# One Acidic, Greasy Surface: A Guided Design Walkthrough

How does a small protein hold a surface that is both strongly acidic and greasy? Positive side chains can answer the acids, but they pay a cost when buried against oily neighbors, while hydrophobic side chains do the reverse. The target here is the SUKH-4 immunity protein from Bacillales, and the binder is a 67-residue minibinder that meets it with two helices.

Target sequence: MDINIREIRDYYDSEIRDYDYNELVSLGVSHDNAEFMVSIGVPEEYNDFMFYGSDTFQKILIEGVQYIKIGHFASFGMRNSYGLYFKESSSEFFTTSALHEPHLYMINKDLRTFFLFHLIKNELAMKMKQENEYSTQKYAHELQKMFDQIDPVAMKDVEGFWSHFIEDYETGL

Starting binder sequence: NEELRRMLVRLKRKAKREIRFAEIVYEMLEESDDEEDREEKAKALKKIMEFIGQIATKYLELKEEAQ

Structure prediction before any mutation:
């Protein structure tokens, strides 16, 4: 079954944040991310990801580079296990490793692509359910090819967020 | 099979990461004076240990398949 490009919001299950474009840009959010955040929108919660209101954003300096903390995600039920960051005035979206405190790993080249990857993942999960297929291993290669094509830089890092996701799909975890 | 060998390497790395994470959470638990924080970390540690077990089980399954 082909992956349909749907409205990203079809999979949101929480209230959409009410951001102001000019305020986001004044805080250092890129024009592309700010446009996505005000037009498509970002949910308050999305799976284990928590996205802050702009009044909660924090600027942080990591290895001489300025970042904006825009949220966190929980690991094993621990709140604030991993921070979520934009690189200031860049579209790139990052997370921390809890094990290697100041190092950041790129999630995606921009926020739109992060939600697009989730859309593709969710559409594949629905296809698997429709076909009564429960082995993720069968679809891992197809998913990796789509991710490599859309955001090859994000997929280069074997320790990156989506690289670990594909690994779990390949092993059935 | 080359793919199976790569998956085994990745599972071993994943297990090492989760073991290290468990060690960090345990240290944070020991240093915490707040009962609610201690309980949160204890629950997390239990979940991490369970996940490590799942990784180990998958590793052994794939190792048998590779033989």

On the target, Glu159, Glu167, Asp168 and Glu170 supply the negative charge. Phe76, Met78, Leu99 and Leu173 supply the grease. In the starting model, binder helix 1 spans both regions, while helix 2 covers Phe76 and Met78 and reaches Thr171 through Lys58.

Both the structures and the binding outcomes below are computed from models of the complex, not measured. Each step applies its substitutions to the reference, the best design so far.

## Step 1: Leu11Ser/Lys58Leu

What happens when a greasy and a charged residue near the same target threonine both change character? In the reference, binder Leu11 (helix 1) packs against target Thr171. Lys58 (helix 2) also packs there and hydrogen-bonds to the threonine's backbone.

The pair comes out behind in the prediction, so the reference stays. The model gives no reliable placement for either new side chain. Serine offers little hydrophobic surface and leucine cannot replace lysine's hydrogen bond, which may explain the loss, but the two effects cannot be separated.

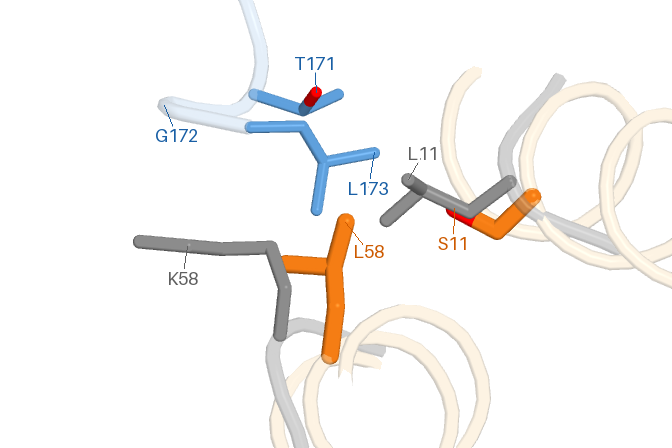
Leu11Ser and Lys58Leu near target Thr171, Gly172 and Leu173, with the old side chains in gray, the new ones in orange and the target's residues in blue. Only one of the repeated predictions is pictured each time, with dashes for its possible hydrogen bonds; the description keeps to bonds found in a majority of the models.

## Step 2: Phe21Lys/Phe51Trp

Can one aromatic residue be given up while another grows? Binder Phe21 (helix 1) packs against target Ser75, Phe76, Ala98 and Leu99. Phe51 (helix 2) rests on Phe76.

Predicted affinity is higher, and both substitutions enter the reference. Lys21 keeps only Leu99, while Trp51 covers Phe76 and also reaches Leu173. Tryptophan's larger aromatic surface may outweigh what position 21 loses, though the pair was tested only together.

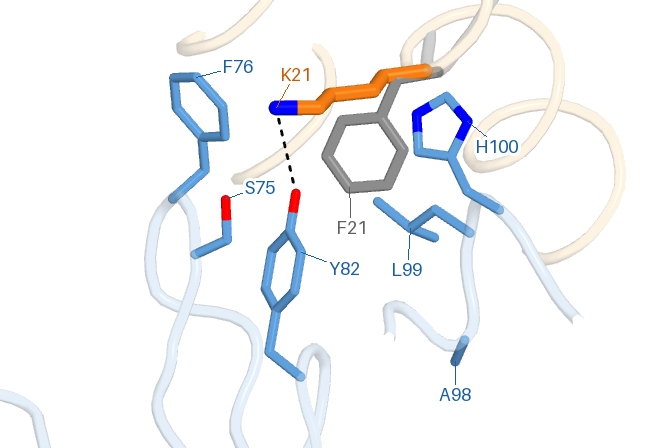
Phe21Lys near target Ser75, Phe76, Tyr82, Ala98, Leu99 and His100.

## Step 3: Arg13Trp/Glu18Leu/Glu40Lys

What if three charged residues change at once? Binder Arg13 (helix 1) forms a salt bridge with target Glu167. Glu18, on the same helix, makes only a slight contact with Phe76. Glu40 (helix 2) packs on Met78 and pairs with Arg79.

The triple substitution is computed to be strongly unfavorable, and the reference is unchanged. No trustworthy contacts emerge for the new residues. Losing two charge pairs is a plausible cause, but no single substitution can be blamed.

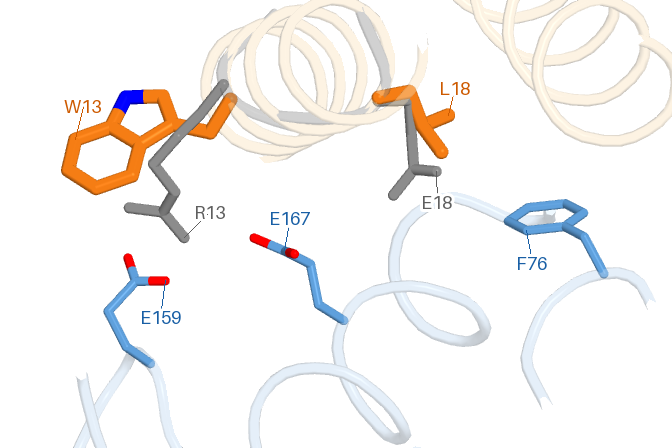
Arg13Trp and Glu18Leu, laid onto the earlier design's pose, near target Phe76, Glu159 and Glu167.

## Step 4: Ile24Lys/Ile48Pro

Do the two isoleucines facing the greasy patch tolerate replacement? Binder Ile24 (helix 1) packs on target Leu99, and Ile48 (helix 2) packs on Phe76.

Predicted affinity is much lower, so neither substitution is kept. Neither new side chain has a dependable modeled position. Proline tends to break helices, and position 48 lies within one, but the share owed to Lys24 remains unknown.

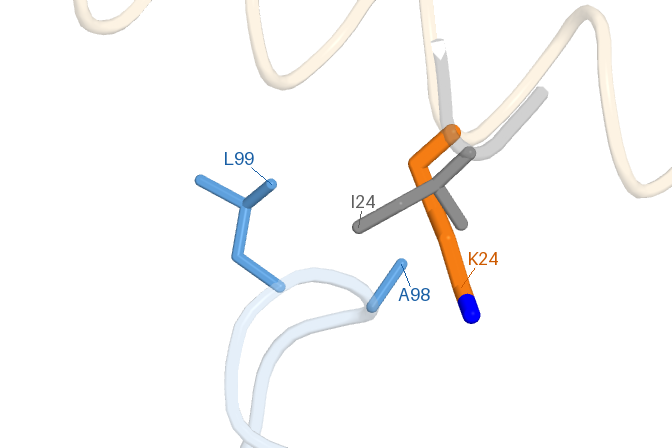
Ile24Lys near target Ala98 and Leu99.

## Step 5: Lys47Glu

How much does the sign of a charge matter beside an aromatic ring? Binder Lys47 (helix 2) lies against target Phe76, and this single substitution swaps its positive charge for a negative one.

It falls far behind in the prediction, and Lys47 remains. The new contacts cannot be read with confidence. Glutamate is shorter as well as oppositely charged, so it probably covers the ring less well.

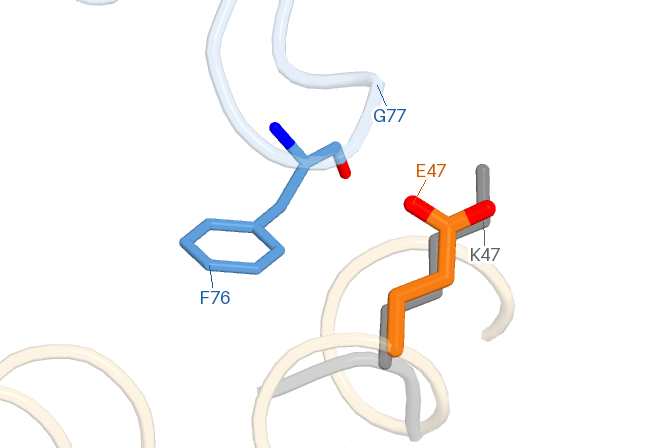
Lys47Glu near target Phe76 and Gly77.

## Step 6: Glu40Gln

What does Glu40 contribute through its charge alone? On helix 2, it packs against target Met78 and forms a salt bridge with Arg79. Glutamine is nearly the same size but neutral.

Predicted affinity is lower, and Glu40 stays. Gln40 makes only slight contact with Gly77 and Arg79, although binder Met28 gains packing on Leu99. Loss of the charge pair is the likely reason.

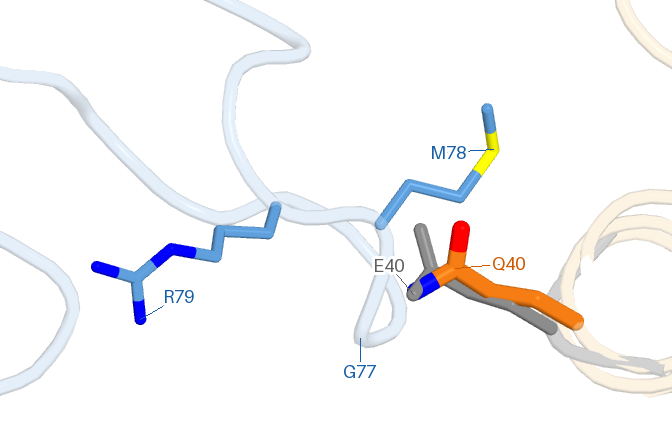
Glu40Gln near target Gly77, Met78 and Arg79.

## Step 7: Lys14Tyr/Arg20Leu

Can helix 1 shed two positive charges? Binder Lys14 forms a salt bridge with target Asp168 and packs on Leu173. Arg20 has no steady contact with the target.

The pair is computed to be highly unfavorable and is not carried forward. The model does not settle on a reliable pose for either residue. Lost attraction to the acidic surface may contribute, but this test does not divide the effect between the two positions.

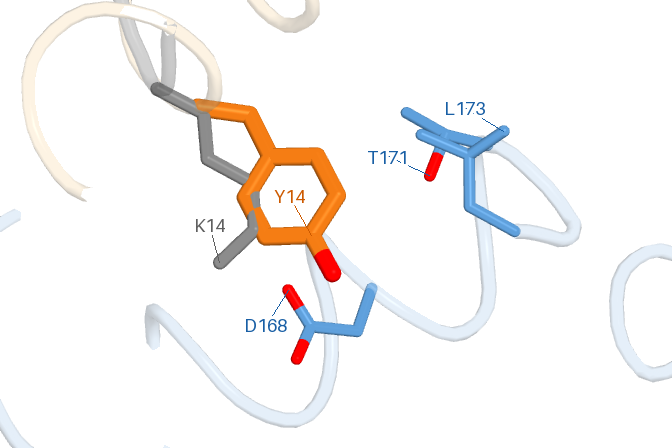
Lys14Tyr near target Asp168, Thr171 and Leu173.

## Step 8: Met7Leu

Does the shape of a greasy side chain matter near the start of helix 1? Binder Met7 packs on target Thr171, and leucine is also hydrophobic but branched and more compact.

The substitution comes out ahead in the prediction, and Leu7 joins the reference. It touches both Glu170 and Thr171. Elsewhere, Arg6 gains a salt bridge with Glu170 and Met28 packs on Leu99. The added charge pair may help explain the gain.

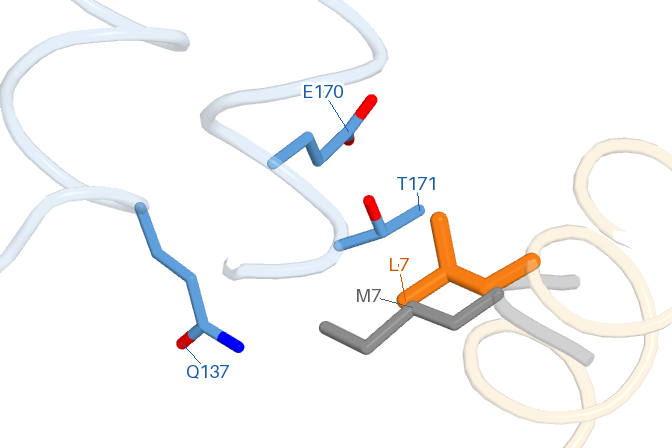
Met7Leu near target Gln137, Glu170 and Thr171.

## Step 9: Lys58Pro

What if position 58 loses both its long side chain and its helical preference? In the current reference, binder Lys58 packs on target Gly172 and Leu173.

Predicted affinity drops sharply, and lysine remains. Pro58 only grazes Thr171 and Leu173, while binder Leu11 loses its packing on Leu173. Proline's poor fit within a helix is a likely reason.

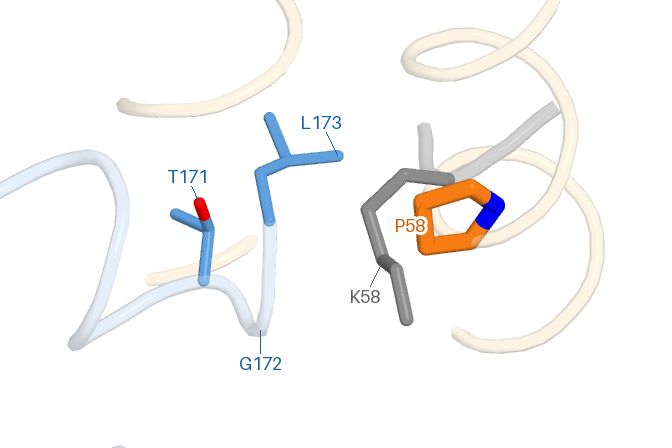
Lys58Pro near target Thr171, Gly172 and Leu173.

## Step 10: Lys14Tyr

How does tyrosine at position 14 behave on its own? The reference lysine pairs with target Asp168 and packs on Leu173.

Predicted affinity is lower, so Lys14 stays. Tyr14 still packs on Leu173 and adds packing and a hydrogen bond to Asp168. Binder Arg13 gains salt bridges with Glu159 and Glu167, but Leu7 loses Thr171 and Arg10 loses its packing on Glu167. A neutral tyrosine probably answers Asp168 less strongly than a charged lysine.

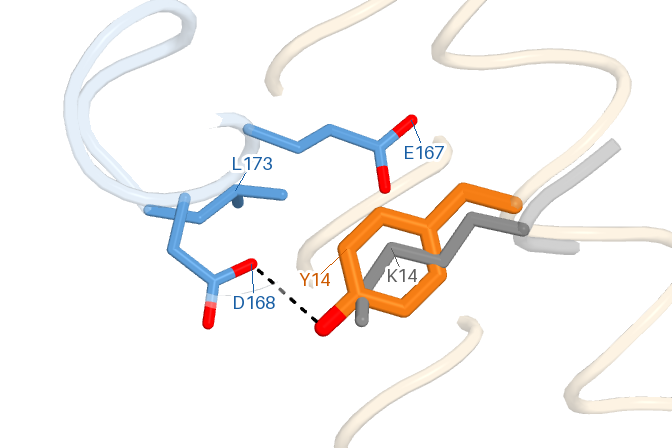
Lys14Tyr near target Glu167, Asp168 and Leu173.

## Step 11: Lys58Ile

Could a purely greasy residue serve at position 58, next to target Leu173? Binder Lys58 packs there and on Gly172, and isoleucine would keep hydrophobic bulk without the charge.

It comes out far behind in the prediction, and the reference holds. Ile58 has no dependable modeled contacts. The missing positive charge, close to the target's acidic end, is a reasonable suspect.

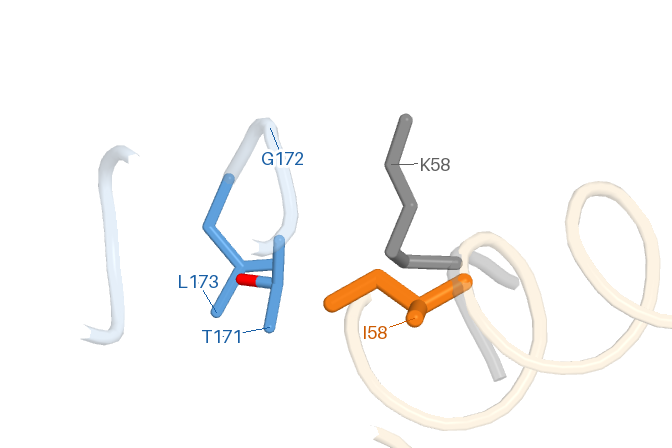
Lys58Ile, laid onto the earlier design's pose, near target Thr171, Gly172 and Leu173.

## Step 12: Lys58Glu

And if the charge at position 58 is reversed? The starting point is the same lysine, packed on target Gly172 and Leu173.

This substitution is computed to be strongly unfavorable, and Lys58 is retained. Again, no new contact can be trusted. A negative side chain near the acidic Asp168 and Glu170 region probably meets repulsion.

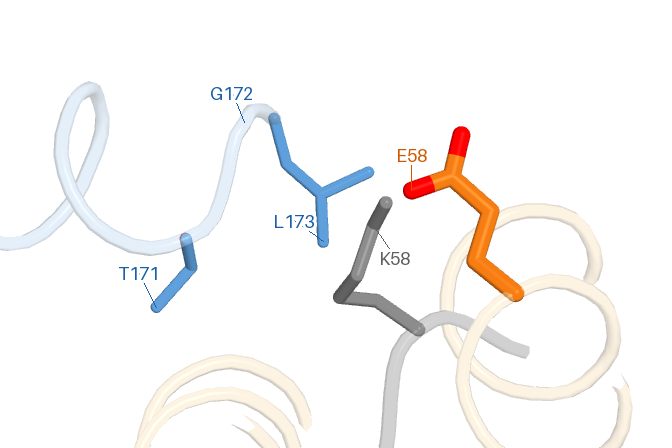
Lys58Glu near target Thr171, Gly172 and Leu173.

## Step 13: Arg10Ile/Lys14Arg/Glu18Tyr

Can helix 1 redistribute its charge and grease in one move? Binder Arg10 forms salt bridges with target Glu159 and Glu167, packs on Glu167 and hydrogen-bonds to the backbone of Val158. Lys14 pairs with Asp168 and packs on Leu173, while Glu18 makes slight contact with Phe76.

Predicted affinity is higher, and all three enter the reference. Ile10 packs on Glu167 and Thr171. Arg14 pairs with Glu167 and Asp168, packs on His164 and hydrogen-bonds to its backbone. Tyr18 packs on Phe76, and Arg13 now bridges to Glu159 and Glu167. Charge pairing thus appears to be kept while greasy contact grows, though the three contributions cannot be told apart.

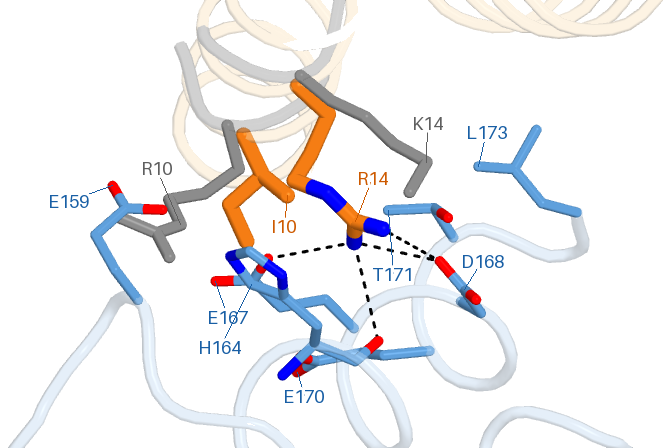
Arg10Ile and Lys14Arg near target Glu159, His164, Glu167, Asp168, Glu170, Thr171 and Leu173.

## Step 14: Arg17Tyr

Is a positive charge needed at position 17, or would an aromatic ring do? Binder Arg17 (helix 1) packs on target Glu159 and His164 and forms a salt bridge with Glu159.

Tyrosine comes out ahead in the prediction and becomes part of the reference. Tyr17 keeps its packing on Glu159 and His164 and adds Leu99. Arg13 also packs on Glu159, while Met28 loses contact with His100. The ring's extra greasy contact may compensate for the lost charge pair.

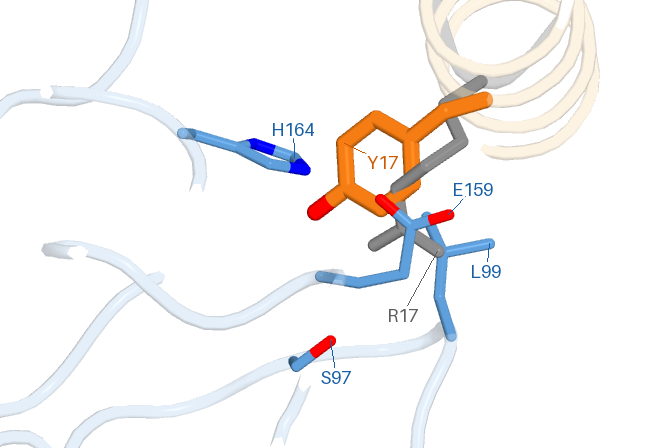
Arg17Tyr near target Ser97, Leu99, Glu159 and His164.

## Step 15: Leu7Val/Glu40Lys

What follows from trimming Leu7 while reversing the charge at position 40? Binder Leu7 (helix 1) packs on target Glu170 and Thr171, and Glu40 (helix 2) packs on Met78.

Predicted affinity is far lower, leaving the reference as it was. Val7 keeps only Thr171, and Lys40 finds no steady partner. Lys21 gains Leu99, but Glu3 loses its hydrogen bond to Gln137 and Arg13 its packing on Glu159. Valine's smaller size may account for the reduced contact at position 7, but the overall loss belongs to the pair.

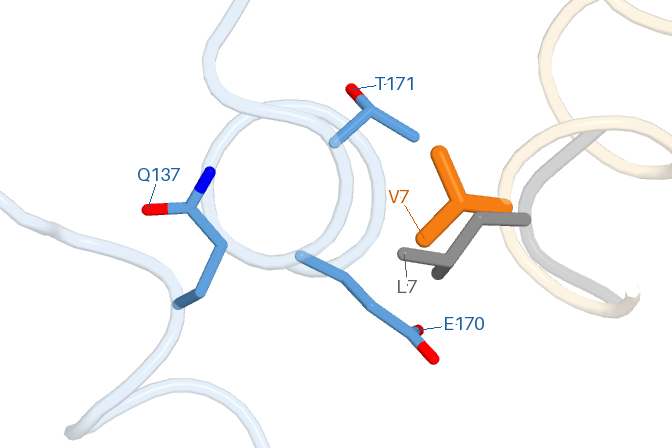
Leu7Val near target Gln137, Glu170 and Thr171.

## Step 16: Leu11Tyr

Is there room for a ring at position 11? Binder Leu11 (helix 1) packs on target Thr171 and Leu173.

The substitution falls far behind in the prediction, and Leu11 stays. Tyr11 keeps Thr171 but loses Leu173. Arg14 gains packing on Glu167, and Tyr18 packs on and hydrogen-bonds to Asp168, yet Leu7 loses Glu170 and Glu3 loses Gln137. Tyrosine's bulk probably disturbs the close fit here.

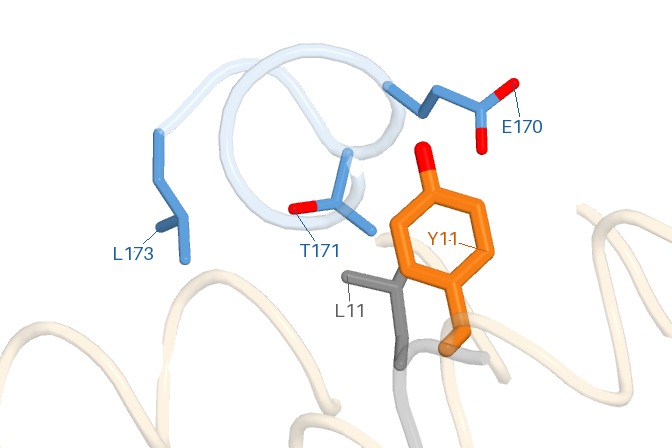
Leu11Tyr near target Glu170, Thr171 and Leu173.

## What this target wants from a binder

The overall best is the reference after Arg17Tyr. It carries Met7Leu, Arg10Ile, Lys14Arg, Arg17Tyr, Glu18Tyr, Phe21Lys and Phe51Trp, and its predicted affinity is much higher than the starting design's.

Final binder sequence: NEELRRLLVILKRRAKYYIRKAEIVYEMLEESDDEEDREEKAKALKKIMEWIGQIATKYLELKEEAQ

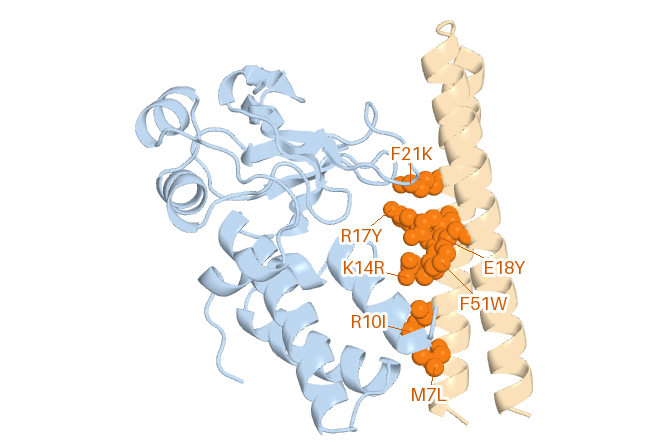
The whole final complex, with the target in pale blue, the binder in pale orange and the side chains that differ from the start shown as orange spheres.

The predictions favor a helix 1 that mixes positive and greasy residues. Position 14 wants a positive charge facing Asp168: tyrosine lowers predicted affinity there, while arginine appears in a favorable combination. Arg13 and Arg6 also pair with target acids in the final model. Yet charge is not required everywhere, since tyrosine is favored over arginine at position 17.

Leucine suits positions 7 and 11, beside Thr171. At position 11, tyrosine is clearly disfavored, and serine fares poorly in a pair. Valine at position 7 also belongs to a losing pair, so its own effect is uncertain.

On helix 2, Trp51 spans Phe76 and Leu173, although its benefit was never isolated from Phe21Lys. Lys47 should keep its positive charge over Phe76. Lys58 is the least forgiving position tested: proline, isoleucine and glutamate are each strongly disfavored alone, and leucine loses in a pair. Glu40 is best left as glutamate, since even neutral glutamine is disfavored, though its salt bridge with Arg79 is absent from the final model.

The predictions therefore advise against negative charge at positions 47 and 58 and against proline at position 58. They also caution against replacing Ile24 and Ile48 with lysine and proline together, without showing which change does the harm.